# Tuning a minibinder against a BRCT domain-containing protein

The surface this binder covers runs from one face of a helix, across an acidic loop, to a set of strands that offer both small hydrophobic patches and exposed backbone. It belongs to a BRCT domain-containing protein from Planctomycetota, and its designed partner is a helical minibinder of 75 residues.

Target sequence: MKRKKTYGFSVVLTARSLSAEECDALYEAGCDDGTIVTRNRVTFIAFDRKAESLEQAIRSATANVRAAGFEIVRVEMPALV

Starting binder: SFEEDQEEAFELLVQFRRAVHAKDDEKAYETFEKIIELVKKNPSLKDMMRKNARPYKKVLKKLKKKFGLDLDILQ

Structure prediction before any mutation:
């Protein structure tokens, strides 16, 4: 029995802001489990992704972002306890 | 402050998305009403909310019809 968990992480984009059409491209590419935030001229997508592992969650999310035509600066994790 | 409101908006969007995926229409409605009130309080959040609401157009139309959700602030 495989259990999927929900993983929280952010994918930071090189773009400083996104048009509505660019946001739609991200959603159509599979990023509809993310929240697009622009803060201090940094744009990131905060994912709440259900997957079998953190690695799978990040790998699939970054693949979705790149498929939509966007470049990634880094992946950020919540603070670890 | 704007940072506090933006953080609240982010948390509400996550809660909304989870309620939609759980098909909990009442929770989705209650959560999105809080988003609307937050945008009324801080109109600078409007752009963030319009962009993030785009994948939920059908759901929001349903919530408007079923519960009377008022989406005018986001138009």
């Amino acid at each position: 029995m495989k259990r999927k968990k929900t993983y929280g992480f952010s994918v930071v984009l090189t773009a400083r802001s996104l048009s509505a059409e660019e946001c739609d491209a991200l959603y159509e590419a599979g990023c509809d489990d993310g929240t697009i935030v622009t803060r201090n001229r940094v744009t990131f997508i905060a994912f709440d992704r259900k997957a079998e592992s953190l690695e799978q969650a990040i790998r699939s999310a970054t693949a979705n972002v790149r498929a939509a035509g966007f470049e990634i600066v880094r992946v950020e994790m919540p603070a670890l306890v | 402050s704007f940072e506090e409101d933006q953080e609240e908006a982010f948390e509400l969007l996550v809660q909304f998305r989870r309620a939609v995926h759980a098909k909990d229409d009442e929770k989705a409605y209650e959560t999105f009403e809080k988003i609307i009130e937050l945008v009324k309080k801080n109109p600078s959040l409007k752009d963030m909310m319009r962009k993030n609401a785009r994948p939920y157009k059908k759901v929001l139309k349903k919530l408007k019809k079923k519960f009377g959700l008022d989406l005018d602030i986001l138009q």

The binder's first helix lies along the target's strands, while its third reaches the target's helix. Each candidate mutates the parent sequence, meaning the best design so far. Every structure and outcome here is a computed prediction, and none is a laboratory measurement.

## 1. Q6F, H21Q and K46Y

Binder Q6 hydrogen-bonds to the backbone of target T38, while H21 and K46 make no lasting contact. What happens to affinity when all three change?

Predicted affinity rises, and this becomes the parent sequence. F6 rests against target V37 and R39, Q21 grazes the acidic loop, and Y46 finds no partner. Binder F2 also meets target R39, and binder N52 hydrogen-bonds to target Y27. The added packing may help, though no mutation is tested alone.

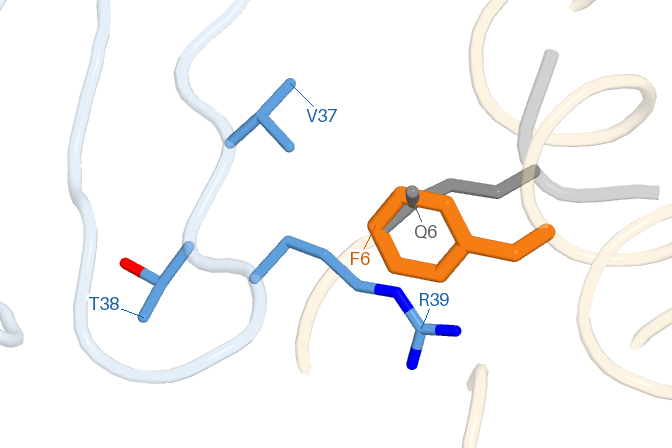
Q6F beside target V37, T38 and R39, with the old side chain gray, the new one orange and the target's residues blue. In every panel, a dashed line is a polar contact in that particular model; some don't hold up in repeat predictions, and the text doesn't count them.

## 2. E3D, F6Y, R17E and R18E

Binder E3 and F6 lie by target R39. Both arginines form salt bridges with target D48, and R17 also hydrogen-bonds to target D33, G34 and T35. Do these mutations help or harm?

They harm predicted binding badly, leaving no reliable placement for the binder. Two glutamates facing an aspartate probably turn attraction into repulsion.

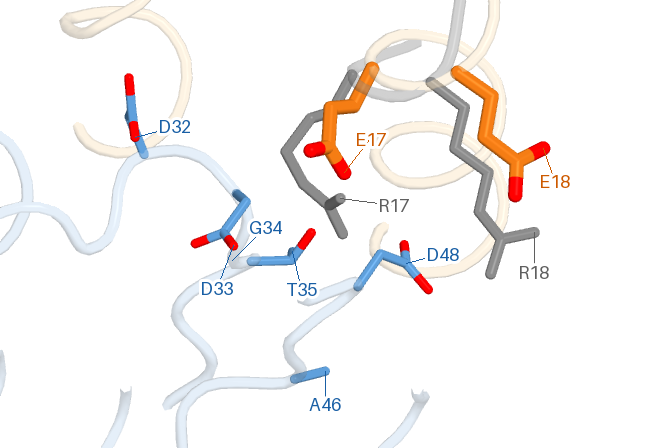
R17E and R18E, overlaid on the parent's pose, with target D32, D33, G34, T35, A46 and D48.

## 3. F2E, R17Q and K51I

Binder F2 touches target R39, R17 holds the acidic loop, and K51 hydrogen-bonds to target L18 and Y27. What is the effect of replacing them?

It is predicted to be very unfavourable, and no convincing complex forms. Glutamine lacks arginine's charge and isoleucine lacks lysine's amino group, so both helices may lose anchors.

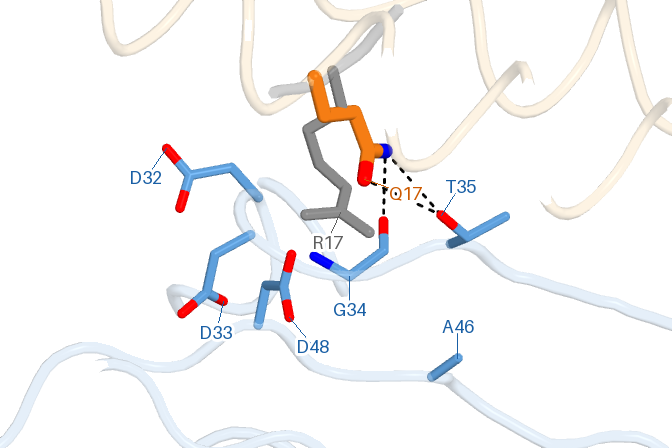
R17Q with target D32, D33, G34, T35, A46 and D48.

## 4. F2Y, E3T, F6M and R17V

Binder F2, E3 and F6 gather around target R39, while R17 pairs with target D48 farther along helix 1. How does affinity respond to this set?

Computed affinity falls steeply, and the binder's position becomes uncertain. Valine's short, nonpolar side chain cannot reproduce arginine's hydrogen bonds, which makes it a plausible culprit.

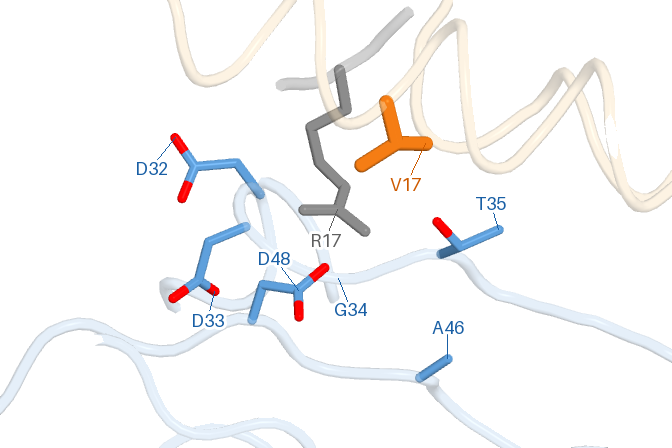
R17V with target D32, D33, G34, T35, A46 and D48.

## 5. F2M, L13F and R54Y

Binder F2 leans on target R39, L13 brushes target T35, and R54 lies over target A20 while forming a salt bridge with D24. Does changing them help or harm?

It harms modelled binding greatly. M2 and F13 make only glancing contact, Y54 touches target D24 without a salt bridge, and binder K51 and N52 lose their hydrogen bonds to target Y27. Those polar losses likely matter.

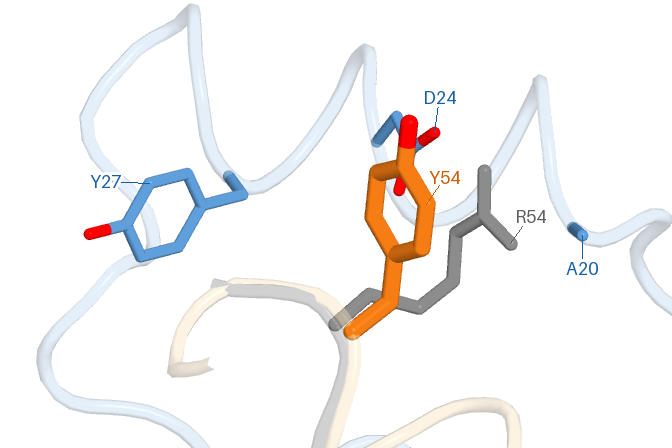
R54Y with target A20, D24 and Y27.

## 6. F6E

Binder F6 sits against target V37 and R39. How does a glutamate there affect binding?

Predicted binding suffers. E6 and its neighbour E7 both form salt bridges with target R39, but position 6 leaves target V37 and binder F2 leaves R39. The new charge pairs apparently fail to repay the lost packing.

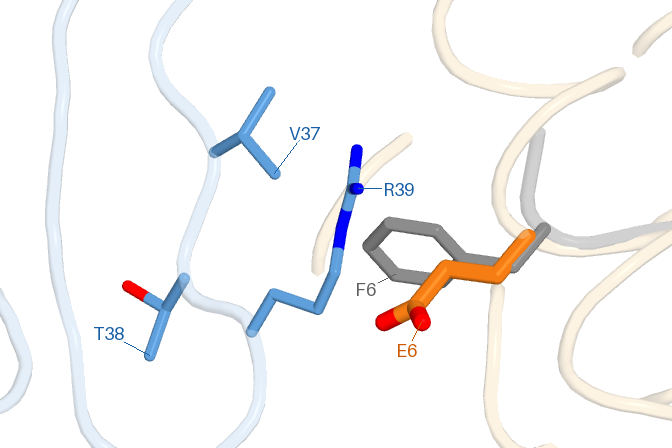
F6E with target V37, T38 and R39.

## 7. Y56H

Binder Y56, in the loop after helix 3, hydrogen-bonds to the backbone of target D32. What happens to affinity with histidine in its place?

Predicted affinity rises, and H56 joins the parent sequence. It makes no persistent contact with the target, so the contacts do not explain the gain.

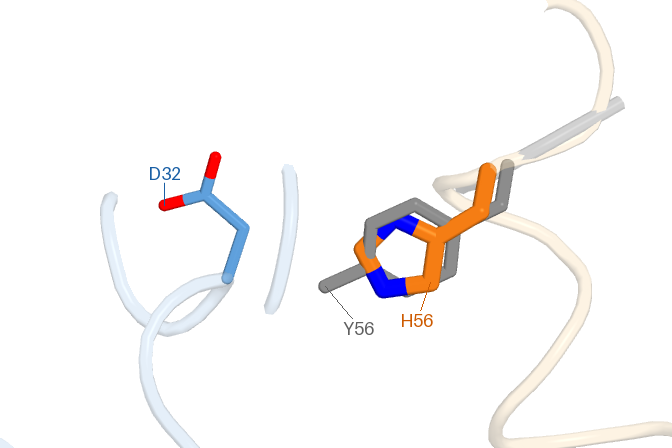
Y56H with target D32.

## 8. F6D, F10A, V14T and P55I

Binder F6, F10 and V14 together cover target T35, V37, R39 and A46, while P55 rests on target Y27. Do these substitutions help or harm?

They do great harm in the prediction, and the binder shifts. D6 and T14 disengage, A10 only skims target R39, and I55 meets target L26, C31 and I36. Stripping hydrophobic bulk from helix 1 probably loosens its seat on the strands.

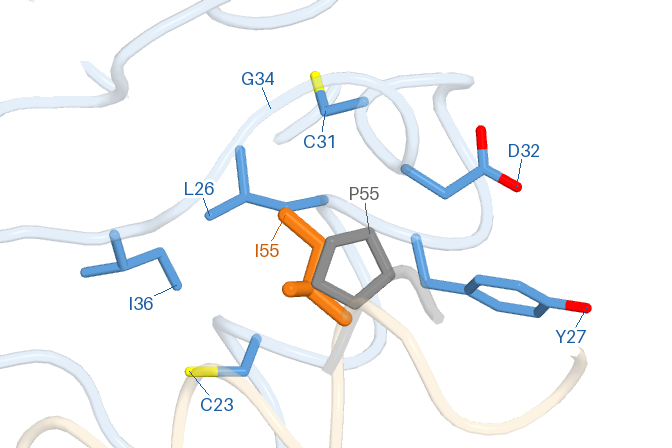
P55I, with the parent overlaid on the candidate's pose, near target C23, L26, Y27, C31 and I36.

## 9. F10Y, R17H, R18N and R50I

Binder F10 covers target T35, V37 and A46, R17 and R18 pair with target D48, and R50 grazes target A20. What effect do these mutations have?

The expected effect on binding is strongly unfavourable, with no dependable bound arrangement. Losing both arginines opposite D48 is a likely cause.

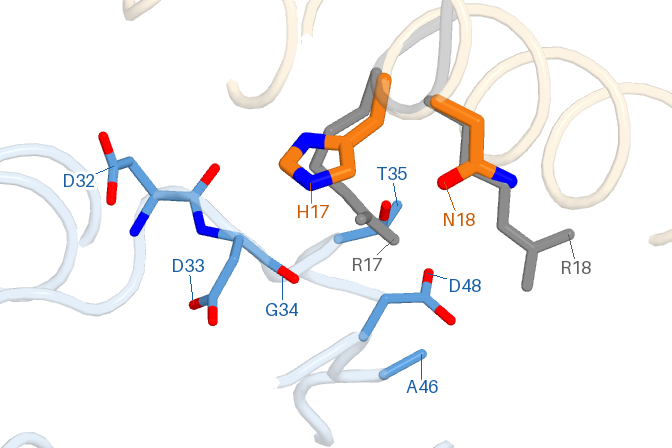
R17H and R18N, overlaid on the parent's pose, with target D32, D33, G34, T35, A46 and D48.

## 10. Q21S, P55K and K66E

Binder Q21 brushes the acidic loop, P55 contacts target Y27, and K66 in helix 4 has no regular partner. Where does affinity go when they change?

Predicted affinity drops sharply, and the binder cannot be placed with confidence. Proline may matter both for touching Y27 and for shaping its own loop, though its effect is not isolated.

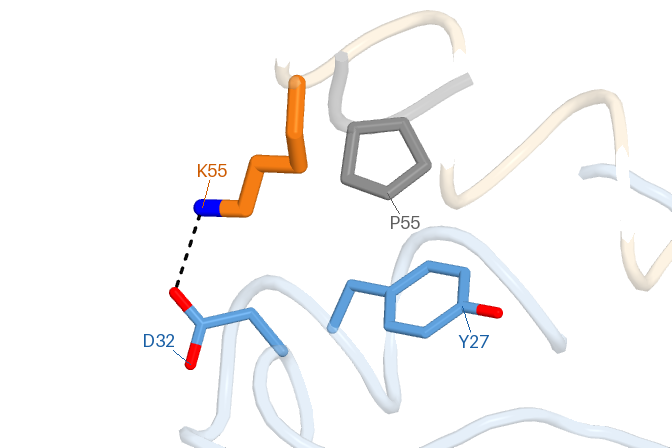
P55K with target Y27 and D32.

## 11. E33K

Binder E33, in helix 2, makes no sustained contact with the target. Does reversing its charge help or harm?

It harms predicted binding. K33 also stays off the target, while binder K51 loses its packing against target S19. The contacts offer no clear link between the two.

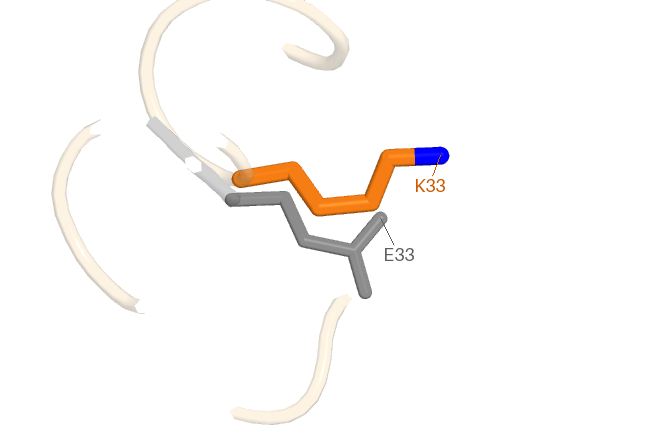
E33K, with no target residue close enough to draw.

## 12. R18K, K51F, P55A and V59I

Binder R18 pairs with target D48, K51 spans target L18 to Y27, P55 also meets Y27, and V59 has no steady partner. How does binding fare with these replacements?

Modelled binding suffers greatly. K18 loses the salt bridge, A55 scarcely reaches target Y27, and I59 remains unengaged. F51 settles against target S17, L18, I36 and T38 without lysine's hydrogen bonds, suggesting that new packing is a poor substitute for the polar links.

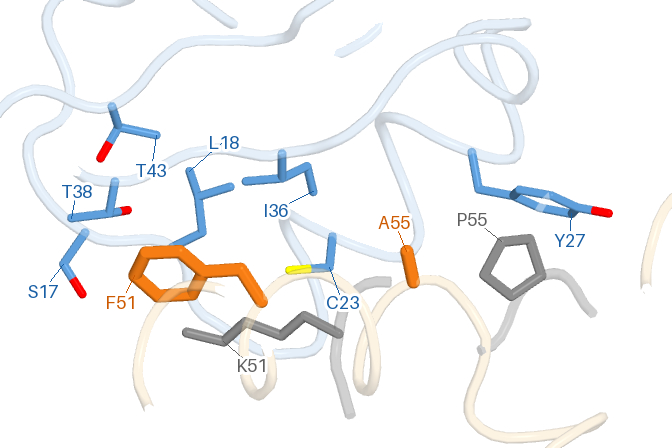
K51F and P55A with target S17, L18, C23, Y27, I36, T38 and T43.

## 13. F6P, R50W, N52Y and R54Y

Binder F6 touches the strands and R50 skims target A20. N52 hydrogen-bonds to target Y27 and the I36 backbone, while R54 pairs with target D24. What becomes of affinity when all four change?

Computed affinity plunges, and no trustworthy complex emerges. Three large rings may crowd helix 3's polar contacts, and proline may disturb helix 1.

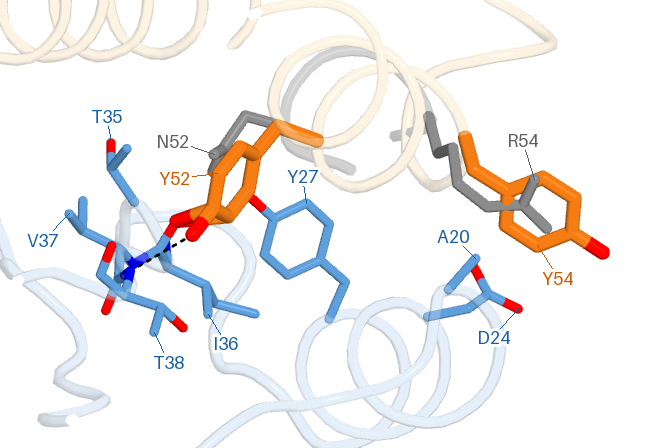
N52Y and R54Y with target A20, D24, Y27, T35, I36, V37 and T38.

## 14. F6Q, F10G, R17E and R54I

Binder F6 and F10 cover the strands, while R17 and R54 pair with target D48 and D24, respectively. Does this combination help or harm?

It severely harms predicted binding, leaving the docking unresolved. Removing two aromatic rings and two positive charges probably weakens the interface throughout.

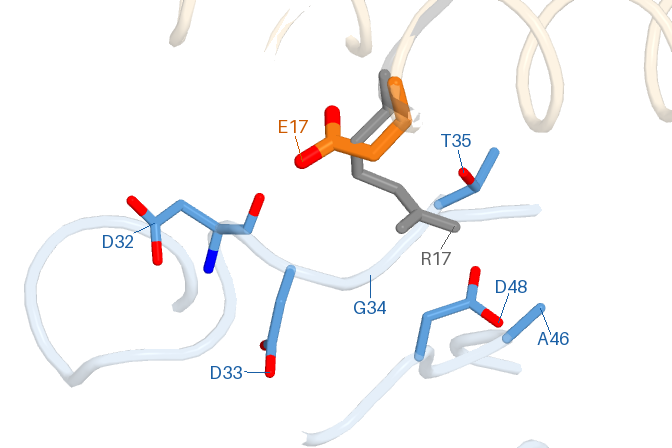
R17E, overlaid on the parent's pose, with target D32, D33, G34, T35, A46 and D48.

## 15. F6Y, R50F and N52H

Binder F6 contacts target V37 and R39, R50 lightly touches target A20, and N52 links target Y27 and I36. What do these swaps do to binding?

They are predicted to be highly unfavourable, giving no well-defined complex. Histidine may not match asparagine's hydrogen-bond geometry, although either accompanying mutation could contribute.

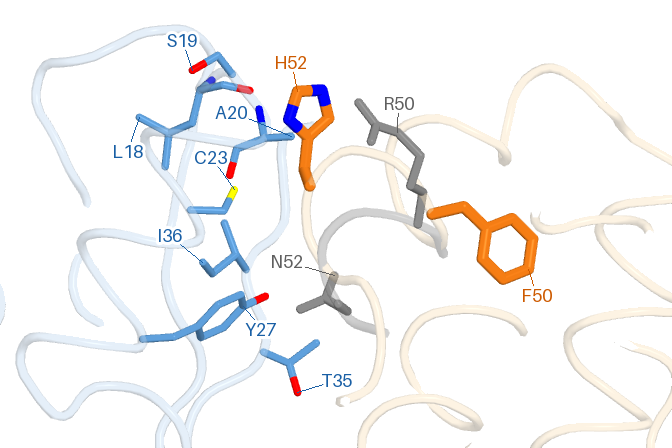
N52H and R50F, overlaid on the parent's pose, near target A20, C23, Y27, T35 and I36.

## 16. M48F

Binder M48, in helix 3, only just reaches target I36 and V37. What happens to affinity with phenylalanine there?

Predicted affinity falls a long way, and the binder has no reliable position. A rigid ring may not fit where flexible methionine does, though such faint contacts cannot settle the cause.

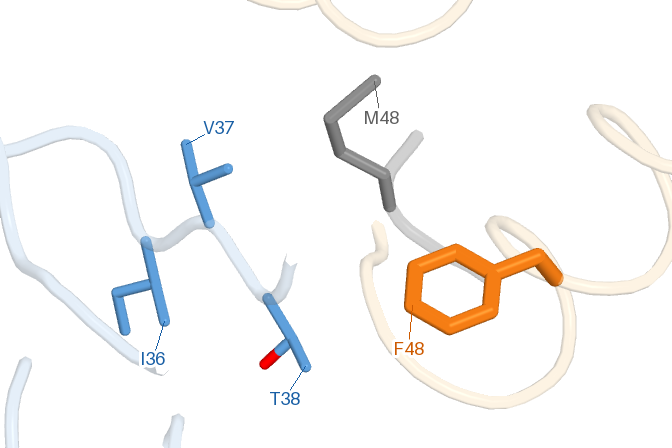
M48F, overlaid on the parent's pose, with target I36, V37 and T38.

## 17. R54F

Binder R54 lies against target A20 and D24, forming a salt bridge with the latter. Does phenylalanine help or harm?

It harms predicted binding severely. F54 still touches both residues but cannot pair charges, and binder K51 loses its contacts with target S19, A20 and Y27. New contacts from binder Q21 to target D32 and from H56 to target Y27 do not compensate. As with tyrosine earlier, the missing salt bridge seems to unsettle helix 3.

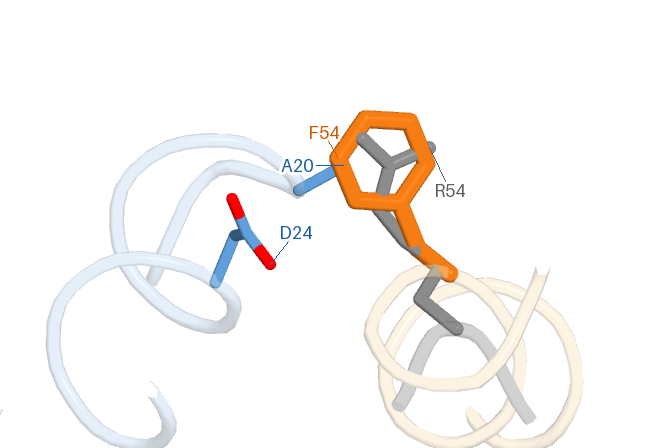
R54F with target A20 and D24.

## 18. F6E, R50Y, K58R and D70P

Binder F6 rests on target V37 and R39, R50 grazes target A20, and K58 and D70 make no lasting contact. What is the effect of changing them together?

It is favourable: predicted binding improves, and all four mutations are kept. E6 and Y50 touch the target only lightly, and R58 and P70 stay unengaged. Binder F10, R18 and Q21 gain packing against target F44, D48 and D33, respectively. Since F6E alone is a setback in an earlier parent sequence, the gain probably depends on its surroundings, perhaps through a closer fit of helix 1.

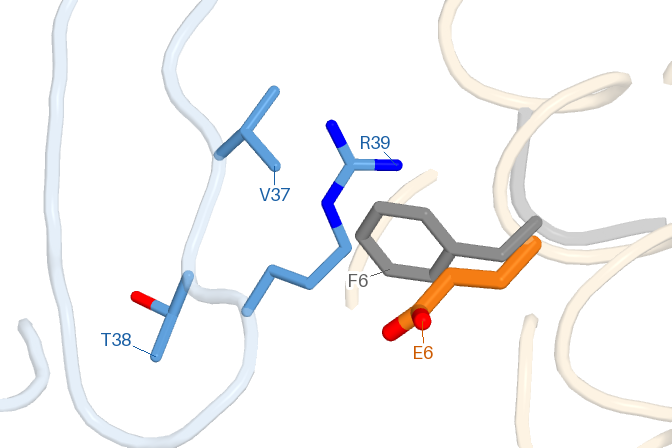
F6E with target V37, T38 and R39.

## What this target wants

Candidate 18 is the best design overall, with much better predicted binding than the start. It carries Q6E, H21Q, K46Y, R50Y, Y56H, K58R and D70P.

Final binder: SFEEDEEEAFELLVQFRRAVQAKDDEKAYETFEKIIELVKKNPSLYDMMYKNARPHKRVLKKLKKKFGLPLDILQ

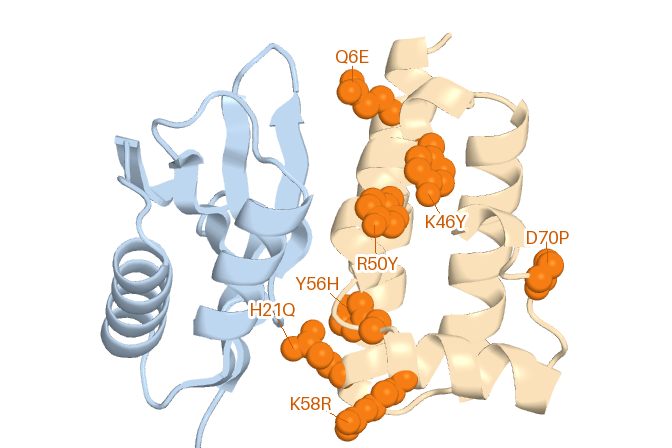
The final complex, with the target pale blue, the binder pale orange and side chains that differ from the start as orange spheres.

On binder helix 1, the predictions favour a large hydrophobic side chain at position 10, where phenylalanine covers target T35, V37, F44 and A46. V14 adds packing on target T35, and E7 pairs with target R39. Arginine is favoured at positions 17 and 18, opposite target D48, with R17 also hydrogen-bonding to exposed backbone. Every candidate that replaces F10, R17 or R18 fares far worse, although each also carries other mutations.

Around helix 3, the predictions favour K51 reaching the backbone of target L18, a compact N52 bridging target Y27 and I36, R54 pairing with target D24, and P55 against Y27. Of these, only R54 is tested alone.

They argue against acids facing target D48, against aromatic rings at binder positions 48, 51, 52 and 54, and against lysine at binder position 33. The favoured designs keep the central contacts and vary the residues around them, where a mutation's value can depend on the rest of the sequence.